Point mutations in a minibinder against a bacterial response regulator

Target, a bacterial response regulator (possibly one domain of it): MHQRRREKILLIDDDPDFVEATRVVLESGGYQVLTAYDGKEGLERVRKDNPDLVILDIIMPEEDGFKVCEALKADPKLSEIPVIILTSLSERWSEVTLSVTEGLKLEAEDYIDKPVEPEELLRRVEARLRGTPGSPEDEGKEG

Starting binder, 75 residues: SMSLMEQIIALAEEVAELAKEKGEEEEMFRRLIAYFHRLFDIQREARKAAKRGDEEKLRRKRRQLRDLIREVRAL

The predicted pose of the binder on its target:
């Protein structure tokens, strides 16, 4: 049990093993994690629980990822929630290019390829939650 | 005239077309993926700059996009 009242992250992905593993990583970073296994459930949780950040696999069955993207963009209250795309590169370029272009149209904050190292995922999530204007991380944090 | 967002989407679609034609080669695959990541970075930084009214940074990101367009078309 880590700190409570930390930022709330919604993870939307149809792969239950990936969801469980990723939830554990995010919880180890002190985040509250909500999960959804399809687009309909994901949108219900976005509206009900008001997450601080959404991690979305655009490539899900029945185009559920696209439906989530459309719904988030269409609602002004939801369009401000930062979205990280976390999806697999595949041998099918059509899926890669589709997920990238839809992520750009959604104005996603980040695009991360699976697999991702736990520490890297935590760094990317923190960076996008802080959303610091002027990107202070670009000022060379290492001396 | 095209906004920065419209230019980014247009370039992403151009990269996607190249990927359908040339993406089977490992070196080309890595190049094309790198272009997508650079596009995400440009979009994110430009959006932050616009929100803050940082015209100098926005101008730099527009220049970076023009350079990227030139690189893609030289493939």
């Amino acid at each position: 049990m880590h700190q409570r009242r930390r930022e709330k992250i919604l993870l939307i992905d149809d792969d239950p093993d990936f969801v469980e593993a990723t939830r554990v990583v995010l919880e180890s970073g002190g985040y509250q994690v909500l999960t959804a296994y399809d687009g309909k459930e994901g949108l219900e949780r976005v509206r009900k629980d008001n997450p601080d950040l959404v991690i979305l696999d655009i490539i899900m069955p029945e185009e559920d990822g696209f439906k989530v993207c459309e719904a988030l963009k269409a609602d002004p209250k939801l369009s401000e929630i930062p979205v990280i795309i976390l999806t697999s590169l595949s041998e099918r370029w059509s899926e890669v290019t589709l997920s990238v272009t839809e992520g750009l149209k959604l104005e996603a904050e980040d695009y991360i390829d699976k697999p991702v190292e736990p520490e890297e995922l935590l760094r990317r999530v923190e960076a996008r939650l802080r959303g610091t204007p002027g990107s202070p991380e670009d000022e060379g944090k290492e001396g | 005239s095209m906004s920065l967002m419209e230019q980014i989407i247009a370039l992403a679609e151009e990269v996607a077309e190249l990927a359908k034609e040339k993406g089977e080669e490992e070196e080309m695959f890595r190049r094309l993926i790198a272009y997508f990541h650079r596009l995400f970075d440009i979009q994110r930084e430009a959006r932050k700059a616009a929100k803050r009214g940082d015209e100098e940074k926005l101008r730099r990101k527009r220049r970076q996009l023009r350079d990227l367009i030139r690189e893609v078309r030289a493939l």

The site combined a largely hydrophobic stretch of the target, including L89, W93, V100 and L104, with Y111 and the nearby acidic residues E107, E109 and D113. Helix 1 of the starting binder lay against target W93, T97, L104, K105 and E107, while helix 2 spanned both the hydrophobic and acidic parts. All structures and changes in binding were computed, not measured. Each mutation was made on the current lead, initially the starting binder.

Trial 1. The complex with the Q43Y binder was predicted to be far looser than with the current lead. Binder Q43, in helix 2, had rested against target L104 and E107 and hydrogen-bonded to the L104 backbone. The tyrosine variant could not be placed reliably on the target, so a poor fit of the ring was only a possible explanation.

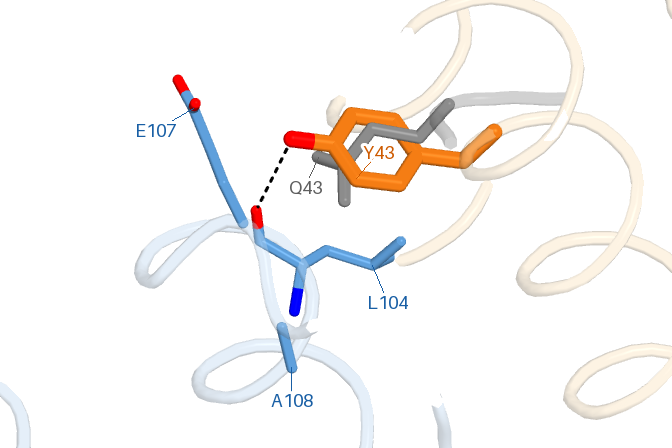
Q43Y with target L104, E107 and A108, showing the old side chain in gray, the new one in orange and target residues in blue. Throughout, dashed lines are the polar contacts of just the one model drawn; the description keeps to bonds found in a majority of the models.

Trial 2. With A16G, the binder was predicted to grip the target far better. Binder A16, in helix 1, had pressed against target T97, which glycine only grazed, and binder Q43 lost its contact with target E107. Removing the methyl group may have let the helix settle more comfortably, though the contacts did not establish this. The A16G variant became the current lead.

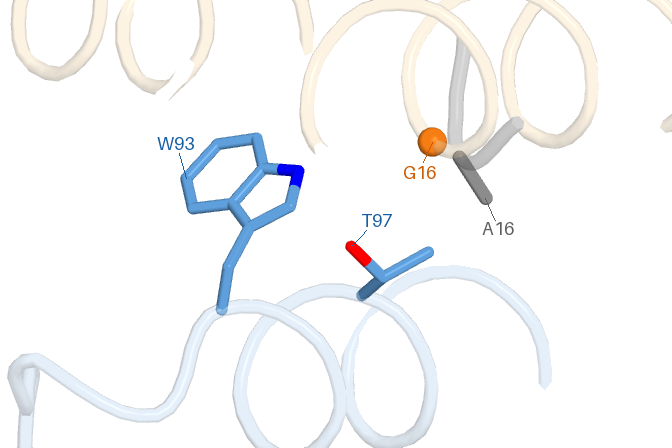
A16G beside target W93 and T97.

Trial 3. The binder bearing A19K was expected to stick far worse than the current lead. Both alanine and lysine at this helix 1 position lay against target W93, and the backbone of binder G16 even gained a hydrogen bond to that tryptophan. The contacts left the loss unexplained, although confining a long, charged side chain there may have been costly.

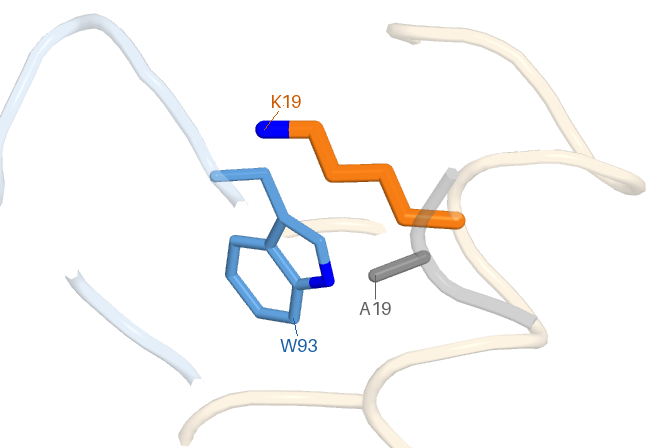
A19K beside target W93, with the old binder overlaid on the new pose.

Trial 4. Q43N gave a modelled complex looser than that of the current lead. Asparagine still touched target L104 but lost the hydrogen bond to its backbone, probably because the amide sat on a shorter stalk. A new salt bridge between binder K48 and target E109 did not make up the difference.

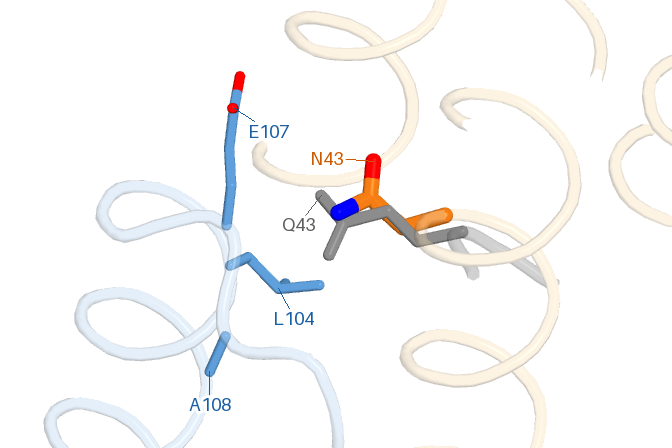
Q43N with target L104, E107 and A108.

Trial 5. With F40N, the predicted grip was far worse. Binder F40, in helix 2, had nestled among target V100, G103, L104 and Y111. The asparagine variant yielded no dependable bound structure, plausibly because a small polar amide could not replace a ring on this nonpolar patch.

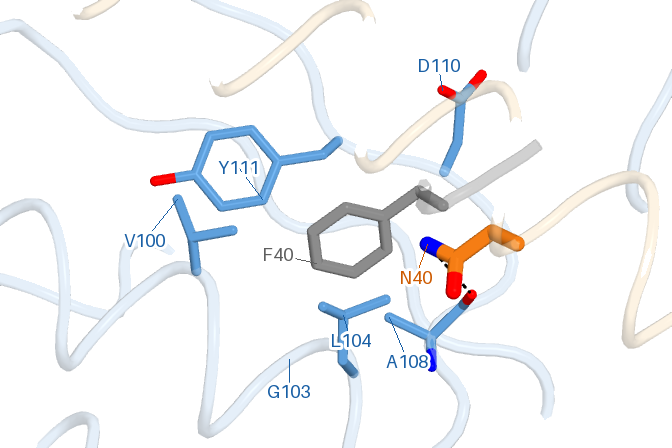
F40N among target V100, G103, L104, A108, D110 and Y111.

Trial 6. The F36V binder was computed to stick worse than the current lead. Binder F36, in helix 2, had contacted target W93 and V100. Valine kept V100 and exchanged W93 for Y111, while binder H37 lost its hydrogen bond to target D113. The smaller side chain may have both given up aromatic packing and shifted its neighbor.

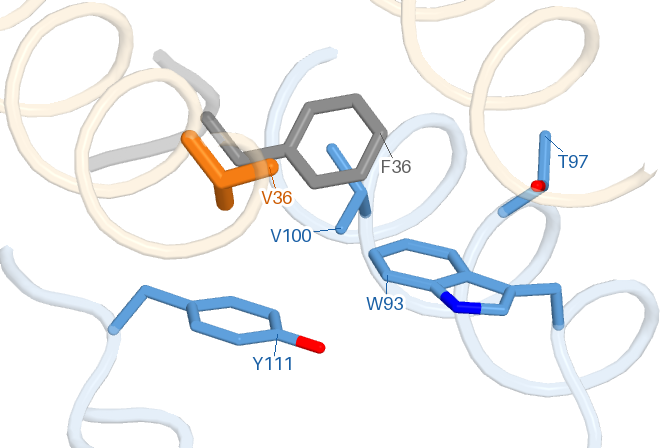
F36V with target W93, T97, V100 and Y111.

Trial 7. The F40W complex was predicted to be far looser than that of the current lead. Tryptophan retained the partners of phenylalanine and also reached target I85. However, binder R44 lost its hydrogen bond to the target E109 backbone, and binder M5 came away from target E107. The larger ring apparently fitted only at the expense of the surrounding interface.

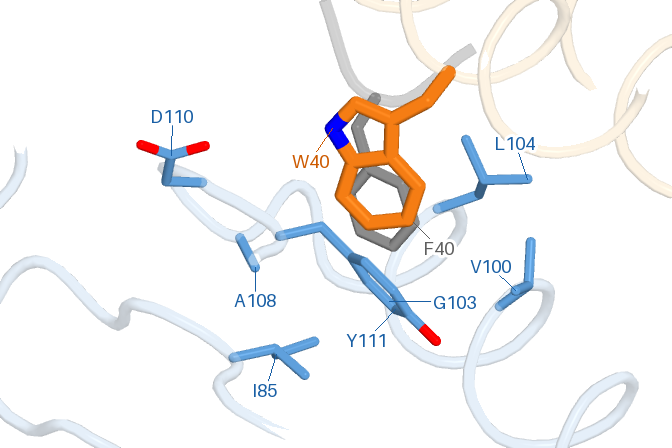
F40W among target I85, V100, G103, L104, A108, D110 and Y111.

Trial 8. With H37N, the binder was expected to grip less well. Binder H37, in helix 2, had leaned on target Y111 and hydrogen-bonded to D113, whereas asparagine merely brushed these residues and target R124. Binder M5 and L32 also lost contact with target E107 and W93, respectively. Histidine probably suited the spot by combining a flat ring with hydrogen-bonding reach.

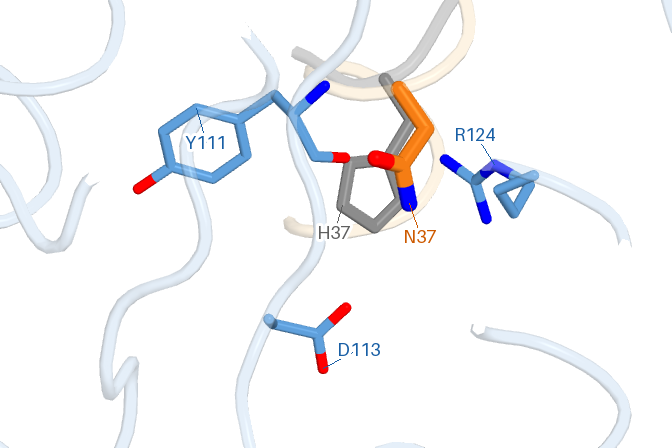
H37N near target Y111, D113 and R124.

Trial 9. The binder bearing Q43R was predicted to stick far worse than the current lead. Arginine lay against target L104 and E107 and hydrogen-bonded to the backbone of A108 instead of L104. Binder F40 gained contact with target D110, while binder M5 lost target E107. The result suggested that a different backbone bond, made by a longer, charged residue, could not stand in for glutamine's.

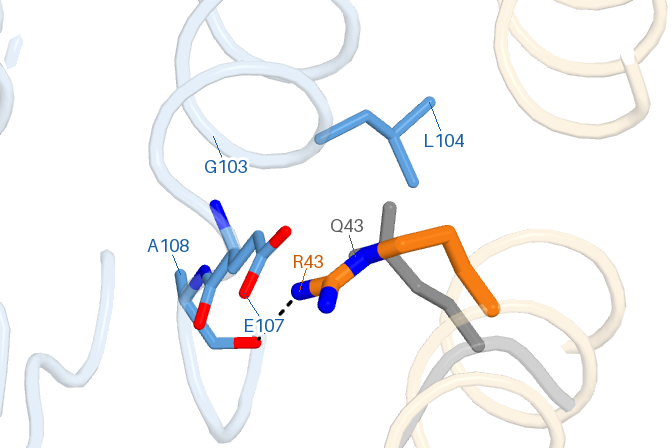
Q43R with target G103, L104, E107 and A108.

Trial 10. F40M made the modelled complex much looser. Methionine kept target L104 and Y111 but gave up V100 and G103, and binder M5 again left target E107. Hydrophobicity alone seemed insufficient, as the flexible chain did not cover the surface that the ring had.

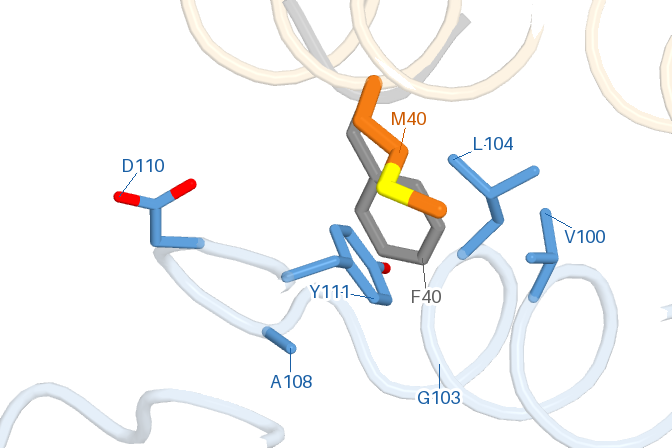
F40M among target V100, G103, L104, A108, D110 and Y111.

Trial 11. With R44K, the computed grip was far weaker. Binder R44, in helix 2, had rested against target E109 and R128 and hydrogen-bonded to the E109 backbone. Lysine lost those interactions yet stayed near the like charge of R128, and binder M5 lost target E107. The flat guanidinium group had probably offset a repulsion that lysine left uncompensated.

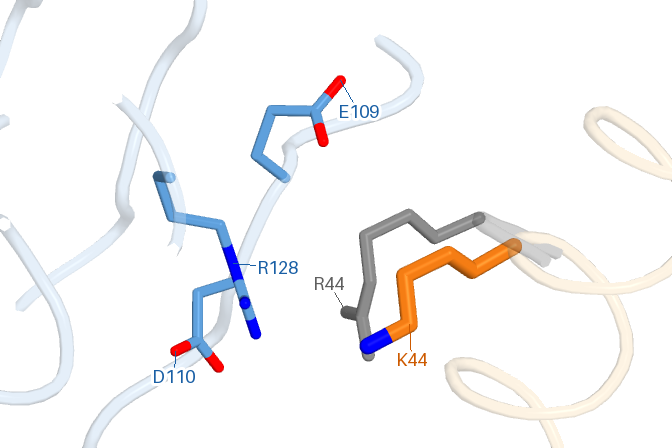
R44K near target E109, D110 and R128.

Trial 12. The Q43M binder was expected to stick far worse than the current lead. Methionine, similar in length to glutamine, preserved the contact with target L104 but could not donate a hydrogen bond to its backbone. Binder M5 also parted from target E107. Taken with Q43N, this suggested that the position needed both the reach and the amide.

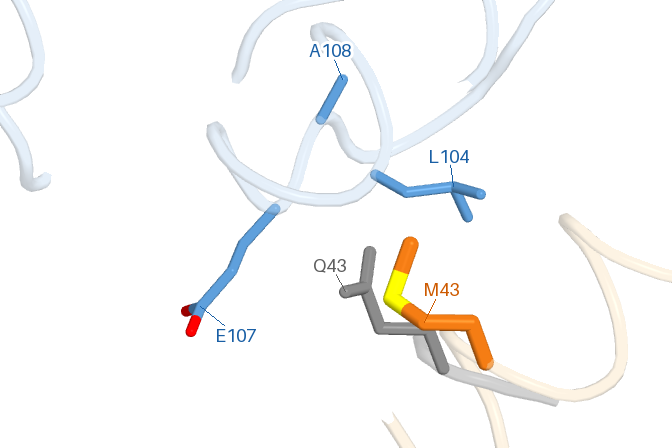
Q43M with target L104, E107 and A108.

Trial 13. The complex with the M5N binder was predicted to be tighter than with the current lead. Binder M5, early in helix 1, had lain against target E107. Asparagine only skimmed L104 and E107, and binder Q43 regained its E107 contact. A small polar residue may have suited this acidic edge better, and the loss of M5 packing in earlier trials now seemed unlikely to explain those outcomes alone. M5N/A16G became the current lead.

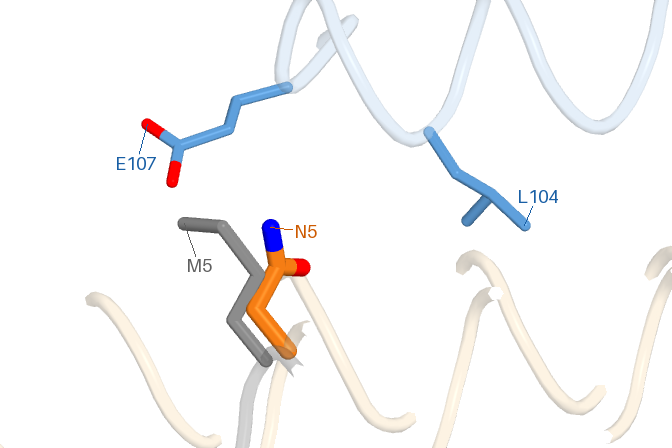
M5N beside target L104 and E107.

Trial 14. With L39F, the binder was predicted to grip far worse. Binder L39, in helix 2, had made only glancing contact with target L104, and the variant had no trustworthy placement on the target. Interface contacts did not explain the result, but the larger ring may have disturbed packing within the binder.

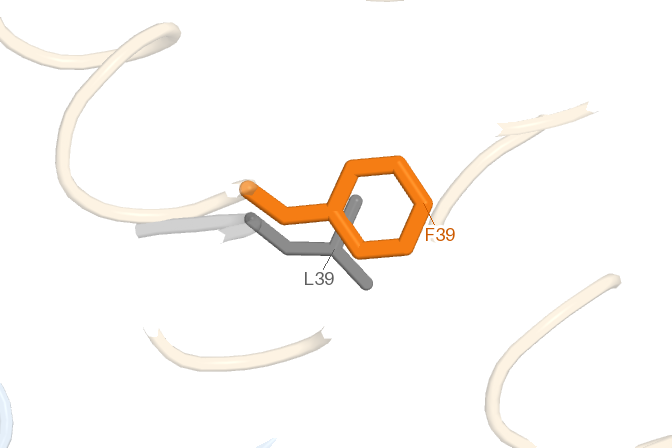
L39F, with no target residue near enough to be drawn.

Trial 15. The binder bearing F40L was computed to stick far worse than the current lead. Like methionine, leucine held target L104 and Y111 but lost V100 and G103. The hydrogen bond from binder H37 to target D113 also disappeared. Again, the patch appeared to need the breadth of a phenyl ring.

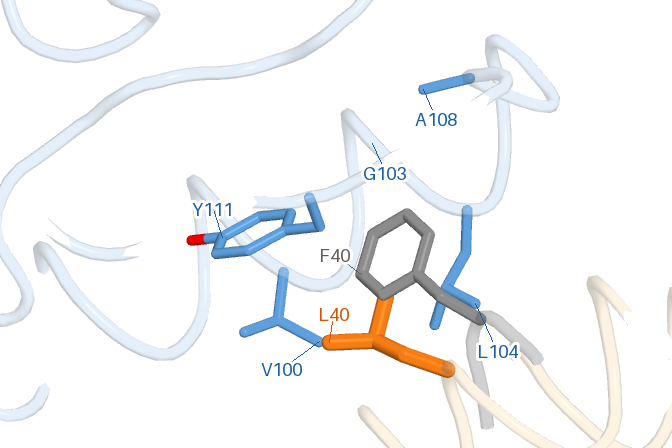
F40L among target V100, G103, L104, A108 and Y111.

Trial 16. The K48S complex was predicted to be about as tight as that of the current lead. Binder K48, in helix 2, had sat near the like charge of target R128, while serine made no consistent target contact. Any repulsion relieved was probably minor, and the mutation was not carried forward.

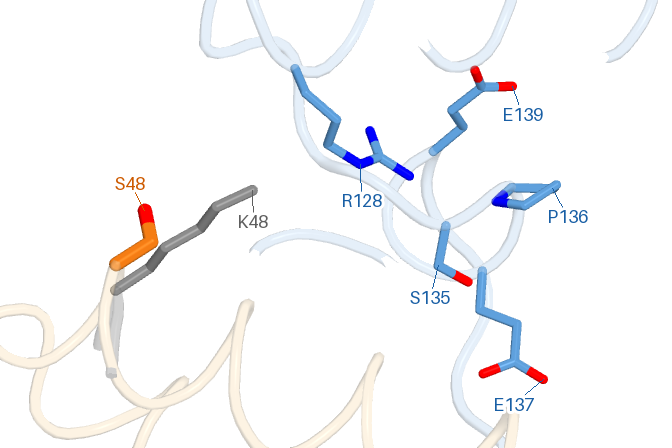
K48S with target R128, S135, P136, E137 and E139.

The best design overall was M5N/A16G, with a confidently modelled interface and far better predicted binding than the starting binder: SMSLNEQIIALAEEVGELAKEKGEEEEMFRRLIAYFHRLFDIQREARKAAKRGDEEKLRRKRRQLRDLIREVRAL

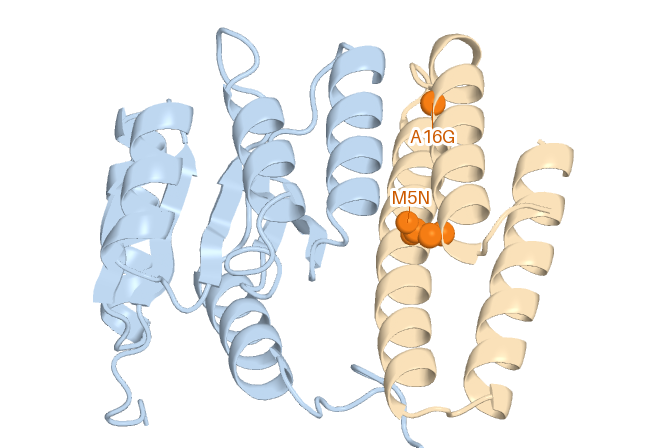
The whole final complex, with the target in pale blue, the binder in pale orange and the side chains changed by M5N/A16G as orange spheres.

The predictions favored an interface carried by binder helix 2, with F36 against target W93, V96 and V100, and F40 over target V100, G103, L104 and Y111. At binder position 40, polar, aliphatic and larger aromatic replacements all fared much worse. Around these rings, the predictions favored polar side chains with a particular reach: binder H37 to target D113, binder Q43 to the target L104 backbone, and binder R44 to the target E109 backbone. Even the conservative Q43N and R44K were disfavored.

On binder helix 1, the predictions favored modest side chains at the positions tested: asparagine at 5, glycine at 16 and alanine at 19. The other changes to avoid were lysine at binder position 19, facing target W93, and phenylalanine at 39, while removing the charge at 48 offered no clear benefit. Both predicted gains came from trimming helix 1 while leaving the aromatic rings and hydrogen-bonding residues of helix 2 in place.